Antibody Fv variants against a bacterial CoA-binding domain-containing protein

Target, the CoA-binding domain-containing protein: MSANTNTIAPLLQNLRTIAVVGLSPKTHRISHEVASYMQQQGYRIIPINPLAREVLGEKAYPSLLAAAQHEKIELVNCFRNSPDIPPVVDEAIAIGAKAVWMQLGISHPEAAAKANAAGLQVVEDRCIMVEHGRLLTRGML

Starting Fv, numbered sequentially along each chain: VH: QVQLQESGPGLVKPSQTLSLTCSFSGFSISTPFLATGWIRQPSGKGLEWLAYISFRGGTKYNPSLKSRLTISKDTSKNQVSLKITSVTAADTAVYFCARYIGGNTDYWGQGTLVTVSS VL: DIQMTQSTSSLSASVGDRVTITCRASQRVYGSLAWYQQKPGKAVKLLIYYADILQSGVPSRFSGSGSGTDYTLTISSLQQEDFATYFCQQSYNTPYTFGQGTKLEIK

Here is the predicted structure of the unmutated complex.
């Protein structure tokens, strides 16, 4: 169920609020770079990190469930290792997210199938920043 | 048609502050999804990225010069400025202003030479 | 920081030659790589973005390829006007970094 340009473009065109699971407060980490890029592009970033109080000027929450009490989350962008993906998918389904996006090096076929069966779109093993930049440069956003 | 024009002092003495301004025409620096910034090239050397400022005013700096750099924008004049404090001969370079889409520099200015010399 | 290396600083070739210029990243950049052309007295020009996408208005004799850490710019049939310096740049992680350049001289 690999995503391509035709399935990724609608996600980035139509969804604006992104919860970032595993968002590091350290500016040199790739999760921080990616979230910062998306924020600068006009997306609302909601940090999910139980060890942080604030990242990128936004209140951080310990879980997707906690964040959903205060925020309407449309897309879940995940930097957690592959074995930790199933709980993230379960919470994404529970909060009514529209999509789950697993970053580079992160894939979980069983969890992806569960999310798809629940009506969520799934992207695996891709960087949301890179895909956004490609679409933007091609005039597709 | 998009144009980027650098303006700078030409000559700056060591320890002073270098100030550069870029004027843009053919687009607004507030256009969504764009960033604008600065790249330099010392004589006979490679290109060094310095900073950008996004359409929303977010800034990013090259860490090797971060404490010395300030980038700012003036949306009413459609201009972006760069200041570099405490300059030395190592700051002698051609300075280019730049426009970014998705991390790529799709337009460059012609460049302006700044020489740091006593 | 991601270091970009262009191992060849200067390259001589004749009009009509096929020329390749290489660029290596110190870590994977996942195709977030651009190629630029710098000519004396002219503004720097974007040729290729995202490793293999040709910028509008750039002649089709230019092409890019590569993945992971290794990328190439190819000029399929060198023209007189291609005498220039060529730079690669990664845009995966800030600071954005450039290769040191390859000067293409026409024999």
């Amino acid at each position: 169920m690999s995503a391509n340009t035709n399935t990724i473009a609608p996600l980035l065109q139509n969804l604006r609020t992104i919860a970032v699971v595993g968002l590091s407060p350290k500016t040199h980490r790739i999760s921080h770079e990616v979230a910062s890029y998306m924020q600068q592009q006009g997306y609302r970033i909601i940090p999910i990190n139980p060890l942080a109080r604030e990242v990128l000027g936004e209140k951080a929450y310990p879980s997707l469930l906690a964040a959903a009490q205060h925020e309407k989350i449309e897309l879940v962008n995940c930097f957690r290792n592959s074995p930790d993906i199933p709980p993230v998918v379960d919470e994404a389904i529970a909060i009514g997210a529209k999509a789950v996006w697993m970053q580079l090096g992160i894939s979980h076929p069983e969890a992806a199938a569960k999310a798809n069966a629940a009506g969520l779109q799934v992207v695996e093993d891709r960087c949301i920043m890179v895909e956004h930049g490609r679409l933007l440069t091609r005039g597709m956003l | 048609q998009v144009q980027l024009q650098e303006s700078g002092p030409g000559l700056v003495k060591p320890s002073q502050t270098l100030s550069l301004t870029c004027s843009f025409s053919g687009f607004s620096i507030s256009t969504p999804f764009l960033a604008t910034g600065w790249i330099r090239q010392p004589s006979g050397k490679g290109l060094e990225w310095l900073a950008y400022i996004s359409f929303r005013g977010g800034t990013k700096y090259n860490p090797s010069l971060k404490s010395r750099l300030t980038i700012s924008k003036d949306t009413s004049k459609n201009q972006v400025s760069l200041k570099i404090t405490s300059v030395t001969a190592a700051d002698t370079a051609v300075y280019f202003c730049a426009r970014y889409i998705g991390g790529n520099t799709d337009y460059w200015g012609q460049g302006t030479l700044v020489t740091v010399s006593s | 920081d991601i270091q970009m290396t262009q191992s060849t600083s200067s390259l001589s070739a004749s009009v009509g030659d096929r020329v390749t210029i290489t660029c290596r990243a110190s870590q994977r950049v996942y195709g977030s790589l651009a190629w630029y052309q710098q000519k004396p007295g002219k503004a720097v020009k974007l040729l290729i973005y995202y490793a293999d996408i040709l910028q509008s208005g750039v002649p089709s004799r230019f092409s890019g390829s590569g993945s992971g850490t290794d990328y190439t710019l190819t000029i399929s049939s060198l023209q007189q006007e291609d005498f220039a310096t060529y730079f690669c740049q990664q845009s995966y992680n800030t600071p954005y970094t450039f290769g040191q350049g390859t000067k293409l001289e026409i024999k």

All structures and binding effects here were predicted, and experiments might show something different.

1. The mutations VH F33E/K60T and VL Y30E, placed in the starting Fv, were predicted to be very unfavorable to binding. VH Phe33 in CDR-H1 had rested on target Gln41 and Leu136, VH Lys60 in CDR-H2 had formed a salt bridge with target Glu33, and VL Tyr30 in CDR-L1 had lain against target Leu104. The variant could not be placed reliably. Exchanging aromatic rings for acids while removing a complementary charge was plausibly costly, but no single mutation could be blamed. The starting Fv remained the incumbent.

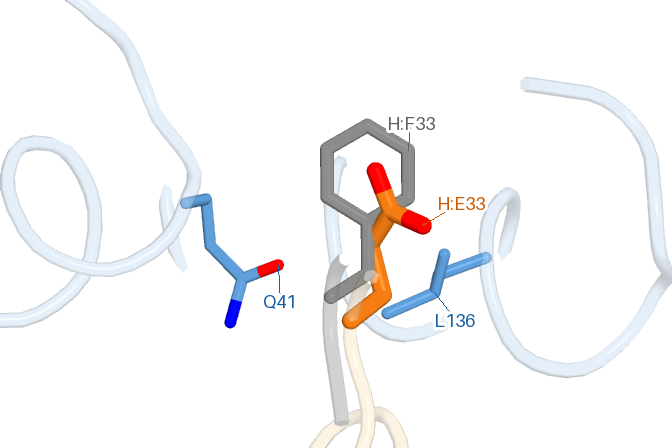
VH F33E is shown with the old side chain in gray, the new one in orange, and target Gln41 and Leu136 in blue. These views use one predicted model apiece and draw its polar contacts as dashes; the text goes by what most predictions agree on, which may be fewer bonds.

2. Set against VH F33G/K60Y/I101V, the incumbent was expected to be by far the better binder. These mutations removed the VH Phe33 ring and the VH Lys60 charge, and shortened VH Ile101, which had reached from CDR-H3 to target Leu136 and Thr137. With no dependable model of the complex, their effects could not be separated, and none was kept.

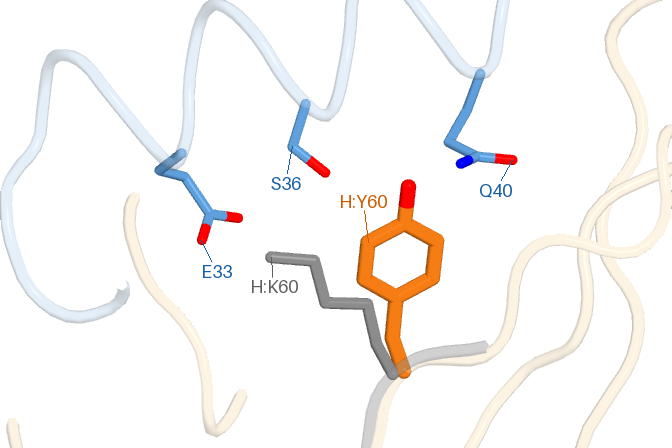
VH K60Y is overlaid on the earlier pose beside target Glu33, Ser36 and Gln40.

3. VH G103L was computed against the incumbent, and the outcome was positive for binding. The glycine in CDR-H3 had made no consistent contact, whereas leucine reached Tyr37 and Met129 on the target's helices. Burying a nonpolar side chain against an aromatic ring and a methionine probably supplied the gain, which came even as VH Lys60 exchanged its salt bridge for a hydrogen bond to the backbone of target Glu33. This design became the incumbent.

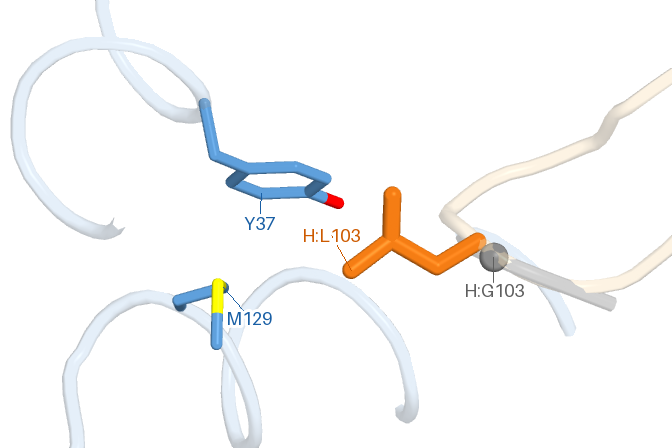
VH G103L is shown with target Tyr37 and Met129.

4. With VH R56Y/G102Y and VL Y30G, the modelled complex seemed much more loosely bound. VH Arg56 in CDR-H2 had lain against target Gln40 and Gly42, VH Gly102 in CDR-H3 had grazed target Tyr37 and Leu136, and VL Tyr30 had covered target Leu104. No trustworthy pose emerged. Tyrosine may have found too little room where glycine had been, although lost packing at the other sites was also possible. The incumbent stayed.

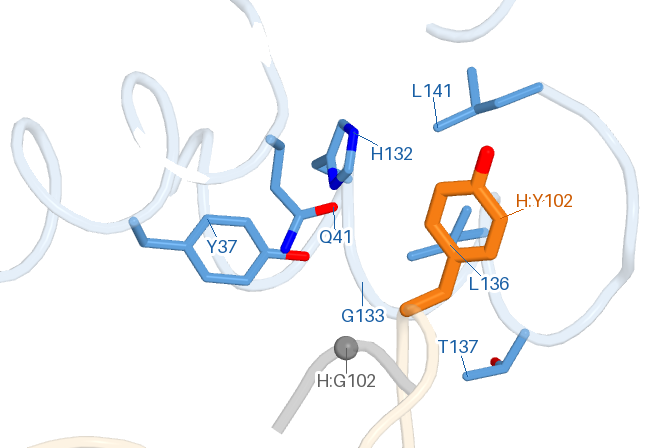
VH G102Y is overlaid on the earlier pose among target residues including Tyr37, Gly133 and Leu136.

5. The variant carrying VL S32V had higher predicted affinity than the incumbent. Serine in CDR-L1 had only brushed target Val130, while valine settled against it. A small branched hydrocarbon evidently suited this nonpolar helix residue better than a hydroxyl did. Elsewhere, the VH Lys60 salt bridge returned, and the hydrogen bond between VL Tyr50 and target Arg134 rearranged. The mutation was carried forward.

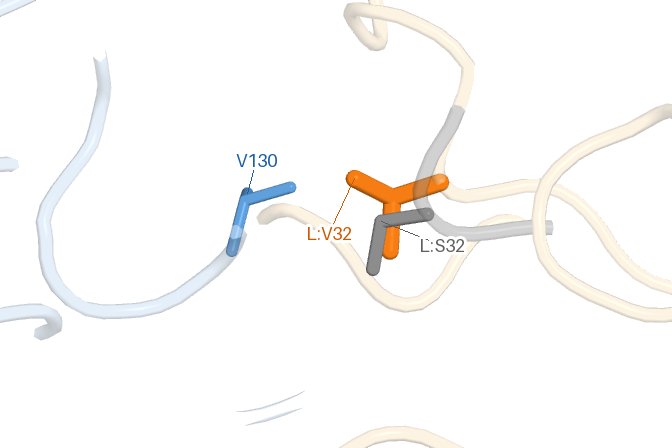
VL S32V is shown beside target Val130.

6. For VL Y30T, the computed call was no real difference in binding. Threonine touched Leu104 in a target loop, as tyrosine had. Its methyl group may have offered enough nonpolar surface, which suggested that this contact did not require an aromatic ring. The incumbent kept its tyrosine.

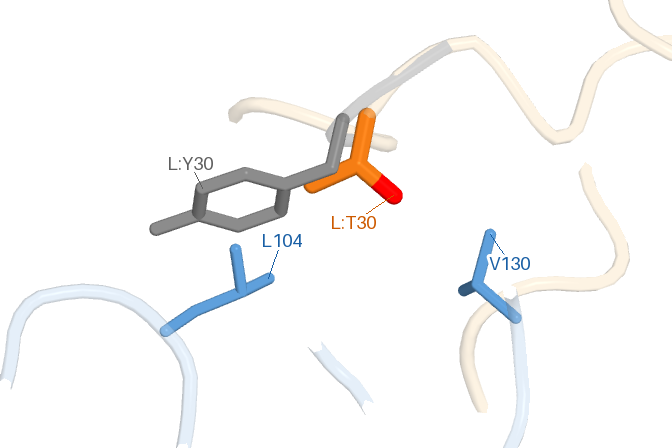
VL Y30T is shown with target Leu104 and Val130.

7. VL N93S, placed in the incumbent, seemed inconsequential for predicted binding. The asparagine in CDR-L3 had skimmed target His28, Ile30 and Glu33. Serine formed a hydrogen bond to that glutamate, and VL Tyr50 gained one to the backbone of target Val130. However, target Glu33 lost its salt bridge with VH Lys60 and its packing with VL Thr94. The gains and losses perhaps cancelled, and the mutation was not retained.

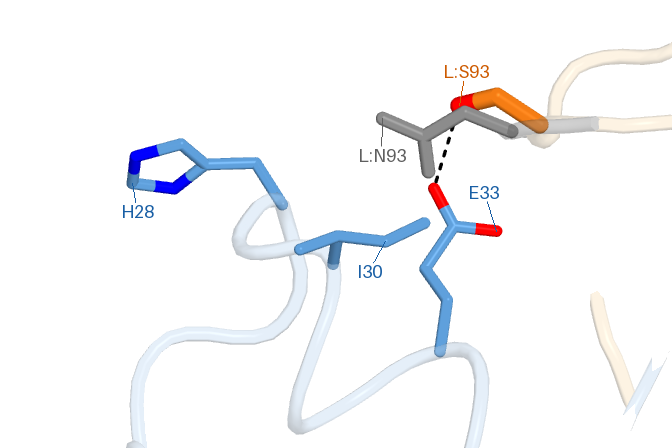
VL N93S is shown with target His28, Ile30 and Glu33.

8. Compared with VL V32L, the incumbent was predicted to be much the better binder. Leucine still met target Val130, but VL Tyr92 in CDR-L3 lost its packing against target Met129 and Val130. The longer side chain probably crowded its neighbor away, illustrating how a mutation can preserve its own contact while disrupting others. Valine stayed.

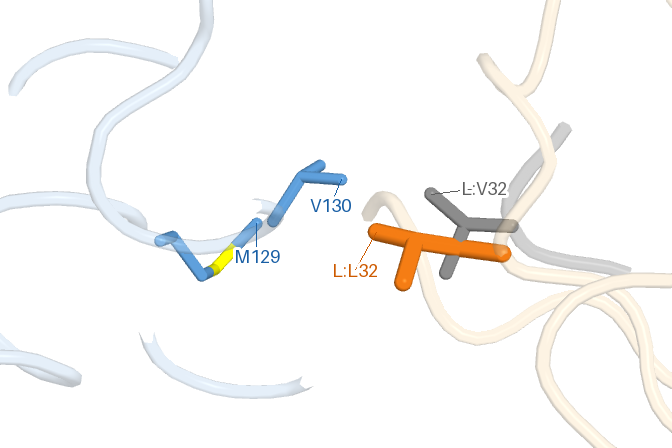
VL V32L is shown with target Met129 and Val130.

9. VL V32F, computed against the incumbent, came out strongly negative for binding. Valine had fitted against target Val130, whereas the phenylalanine variant had no reliable placement. Given the result with leucine, the likely explanation was that a rigid ring exceeded the available space, however well its hydrophobicity suited the surface. The incumbent was unchanged.

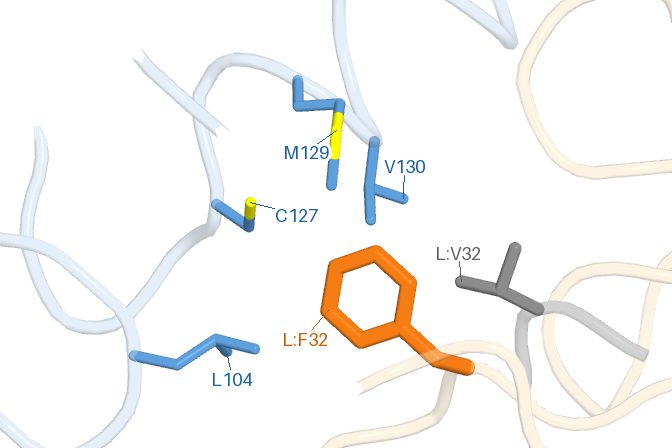
VL V32F is shown with target Leu104, Cys127, Met129 and Val130.

10. With VL Y30F/Y50F/I53Y, the modelled complex seemed about as tightly bound as before. VL Phe30 maintained the contact with target Leu104. In CDR-L2, VL Phe50 stayed against target Gly133 and Arg134 but, lacking a hydroxyl, lost the hydrogen bond to the arginine's backbone. VL Tyr53 leaned on target Arg138, which isoleucine had scarcely reached. Either each change was minor or they offset one another, and the set was not adopted.

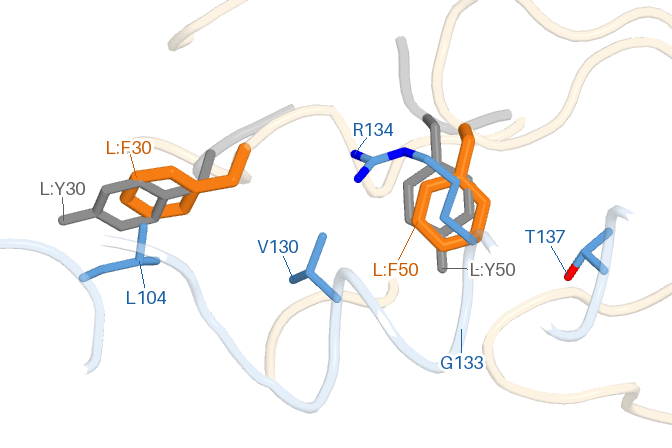
VL Y30F/Y50F is shown with target Leu104, Val130, Gly133, Arg134 and Thr137.

11. The variant carrying VL V32Y had far lower predicted affinity than the incumbent. Its pose was too uncertain to show what replaced the valine's contact with target Val130. Tyrosine joined leucine and phenylalanine in pointing to a size limit at this position, while the original serine had apparently been too small or too polar. Valine was again retained.

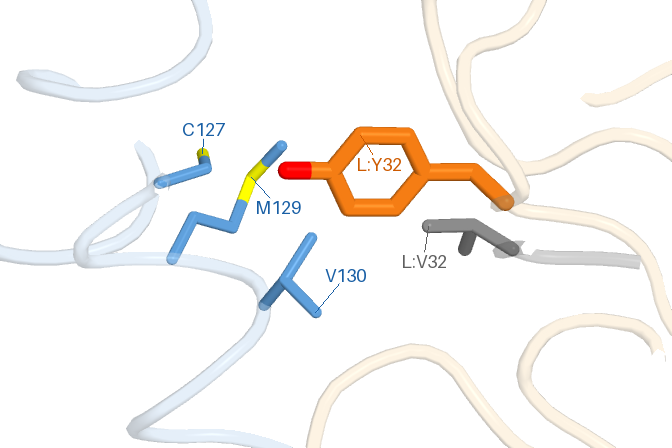
VL V32Y is shown with target Cys127, Met129 and Val130.

12. For VH L103D, the computed call was much worse binding. Leucine in the incumbent had nestled against target Tyr37, Met129 and Val130, and the aspartate variant could not be positioned with confidence. Aspartate has a roughly similar branched shape, so charge was the likely problem: burying a carboxylate on this patch would strip away its water with little compensation. Leucine stayed.

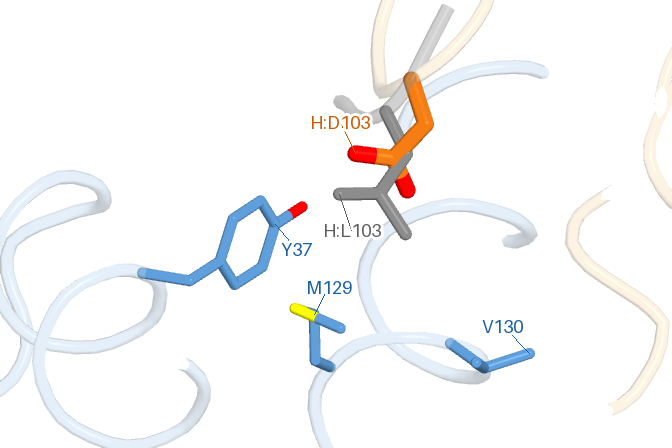
VH L103D is shown with target Tyr37, Met129 and Val130.

13. VL Y96H, introduced into the incumbent, appeared to matter little for predicted binding. Neither tyrosine nor histidine at this CDR-L3 position touched the target consistently, which probably explained the tolerance. Nearby, VL Asn93 gained contact with target Glu33 without evident benefit. The mutation was left out.

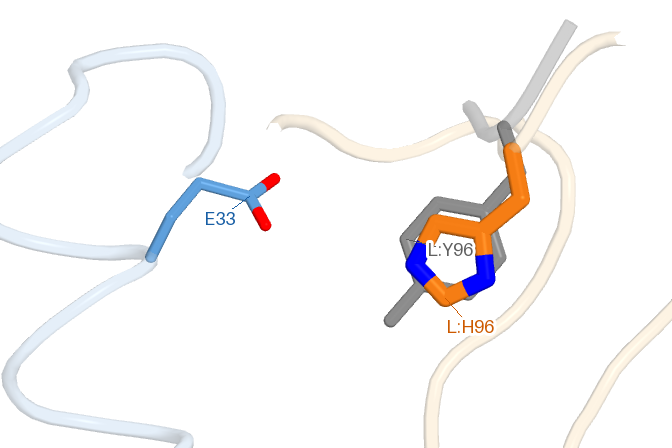
VL Y96H is shown with target Glu33.

14. With VH Y52L in place, the design was expected roughly to match the incumbent as a binder. Tyrosine in CDR-H2 had made no lasting contact, and leucine only grazed target Gln40. The position seemed peripheral despite lying within a CDR, and the incumbent stood.

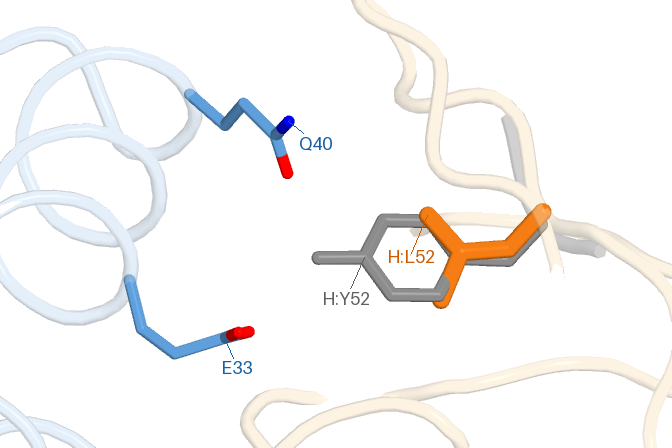
VH Y52L is shown with target Glu33 and Gln40.

15. VH I101V was computed against the incumbent, and the outcome was essentially flat for binding. Both side chains rested on target Leu136. Valine preserved the branched, nonpolar character of isoleucine, so the extra carbon appeared dispensable. Isoleucine was kept.

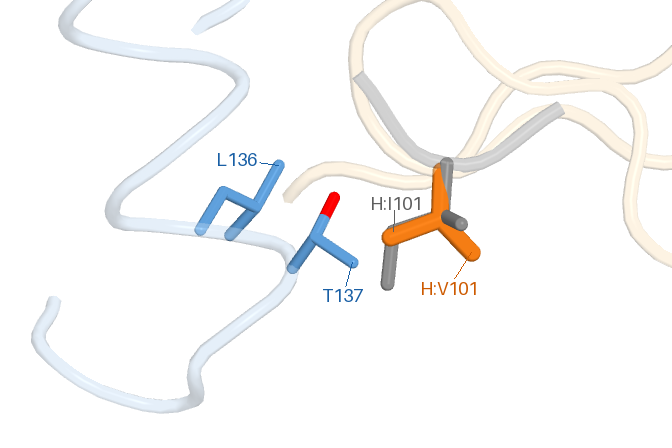
VH I101V is shown with target Leu136 and Thr137.

16. With VH F33G, the modelled complex seemed more tightly bound. Phenylalanine had pressed on target Gln41 and Leu136, which glycine hardly reached. VL Asn93 gained a hydrogen bond to the backbone of target His28, while VL Tyr92 lost contact with target Val130. These contacts did not clearly explain the improvement, though removing the ring may have let the Fv settle differently. This design became the incumbent. Together with design 15, it made VH K60Y the main suspect in design 2, although the backgrounds differed.

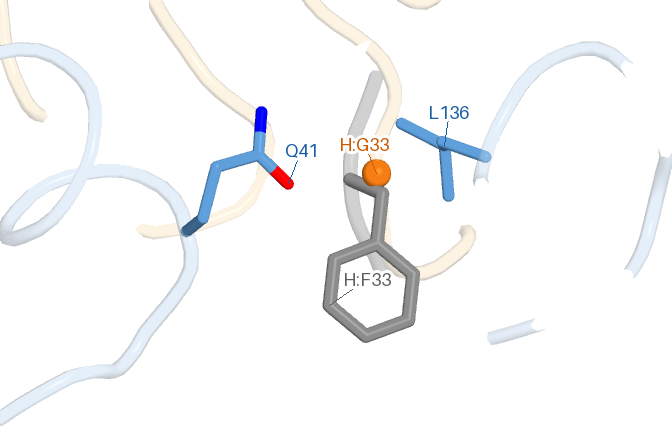
VH F33G is shown with target Gln41 and Leu136.

17. The variant carrying VH N104V and VL Y50F/N93M had increased predicted affinity relative to the incumbent. VH Val104 in CDR-H3 sat against target Thr137, which asparagine had only brushed. VL Phe50 held target Gly133 and Arg134 but left Val130, which VL Tyr92 regained. VL Met93 gave up the hydrogen bond to target His28, kept contact with target Ile30 and extended to target Glu33. Added nonpolar packing plausibly helped, but the credit could not be assigned to one mutation. All were carried forward.

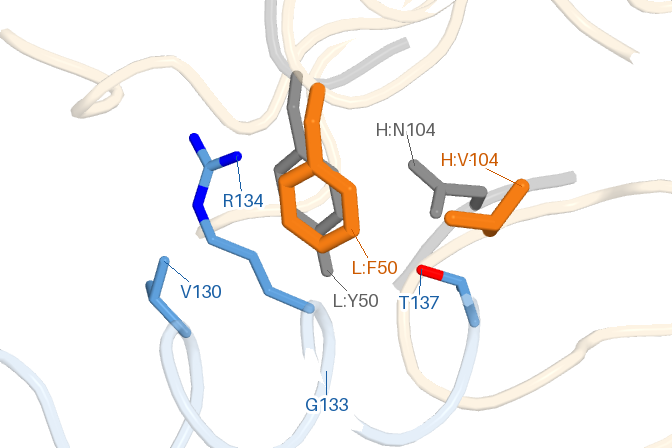
VL Y50F and VH N104V are shown with target Val130, Gly133, Arg134 and Thr137.

Design 17 was the best overall and was predicted to bind far better than the starting Fv. It carried VH F33G/G103L/N104V and VL S32V/Y50F/N93M.

Final sequence: VH: QVQLQESGPGLVKPSQTLSLTCSFSGFSISTPGLATGWIRQPSGKGLEWLAYISFRGGTKYNPSLKSRLTISKDTSKNQVSLKITSVTAADTAVYFCARYIGLVTDYWGQGTLVTVSS VL: DIQMTQSTSSLSASVGDRVTITCRASQRVYGVLAWYQQKPGKAVKLLIYFADILQSGVPSRFSGSGSGTDYTLTISSLQQEDFATYFCQQSYMTPYTFGQGTKLEIK

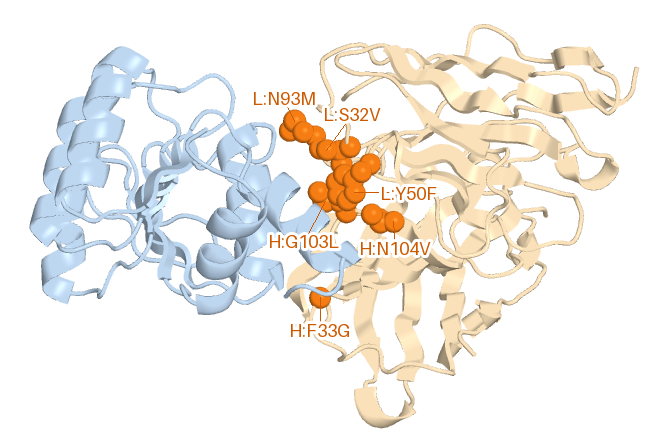
The final complex is shown with the target in pale blue, the binder in pale orange, and side chains that differ from the start as orange spheres.

The predictions favored well-fitted nonpolar side chains on the helical patch formed by target Tyr37, Met129 and Val130. The clearest preferences were leucine at VH 103 and valine at VL 32, with VL Tyr92 alongside, spanning target Ile30, Leu104, Met129 and Val130. Around this core, isoleucine or valine at VH 101 covered target Leu136, and tyrosine or threonine at VL 30 served for target Leu104. VH Val104, VL Phe50 and VL Met93 were favored as a group. At VH 33, glycine was preferred to phenylalanine, and its backbone formed a hydrogen bond to target Gln41 in the final model.

On the polar side, the best design met target Glu33 with a salt bridge from VH Lys60 and hydrogen bonds from VL Thr94. Keeping that lysine looked prudent, although its salt bridge came and went and it was never mutated alone. Above all, the predictions argued against an acid at VH 103 and against side chains larger than valine at VL 32.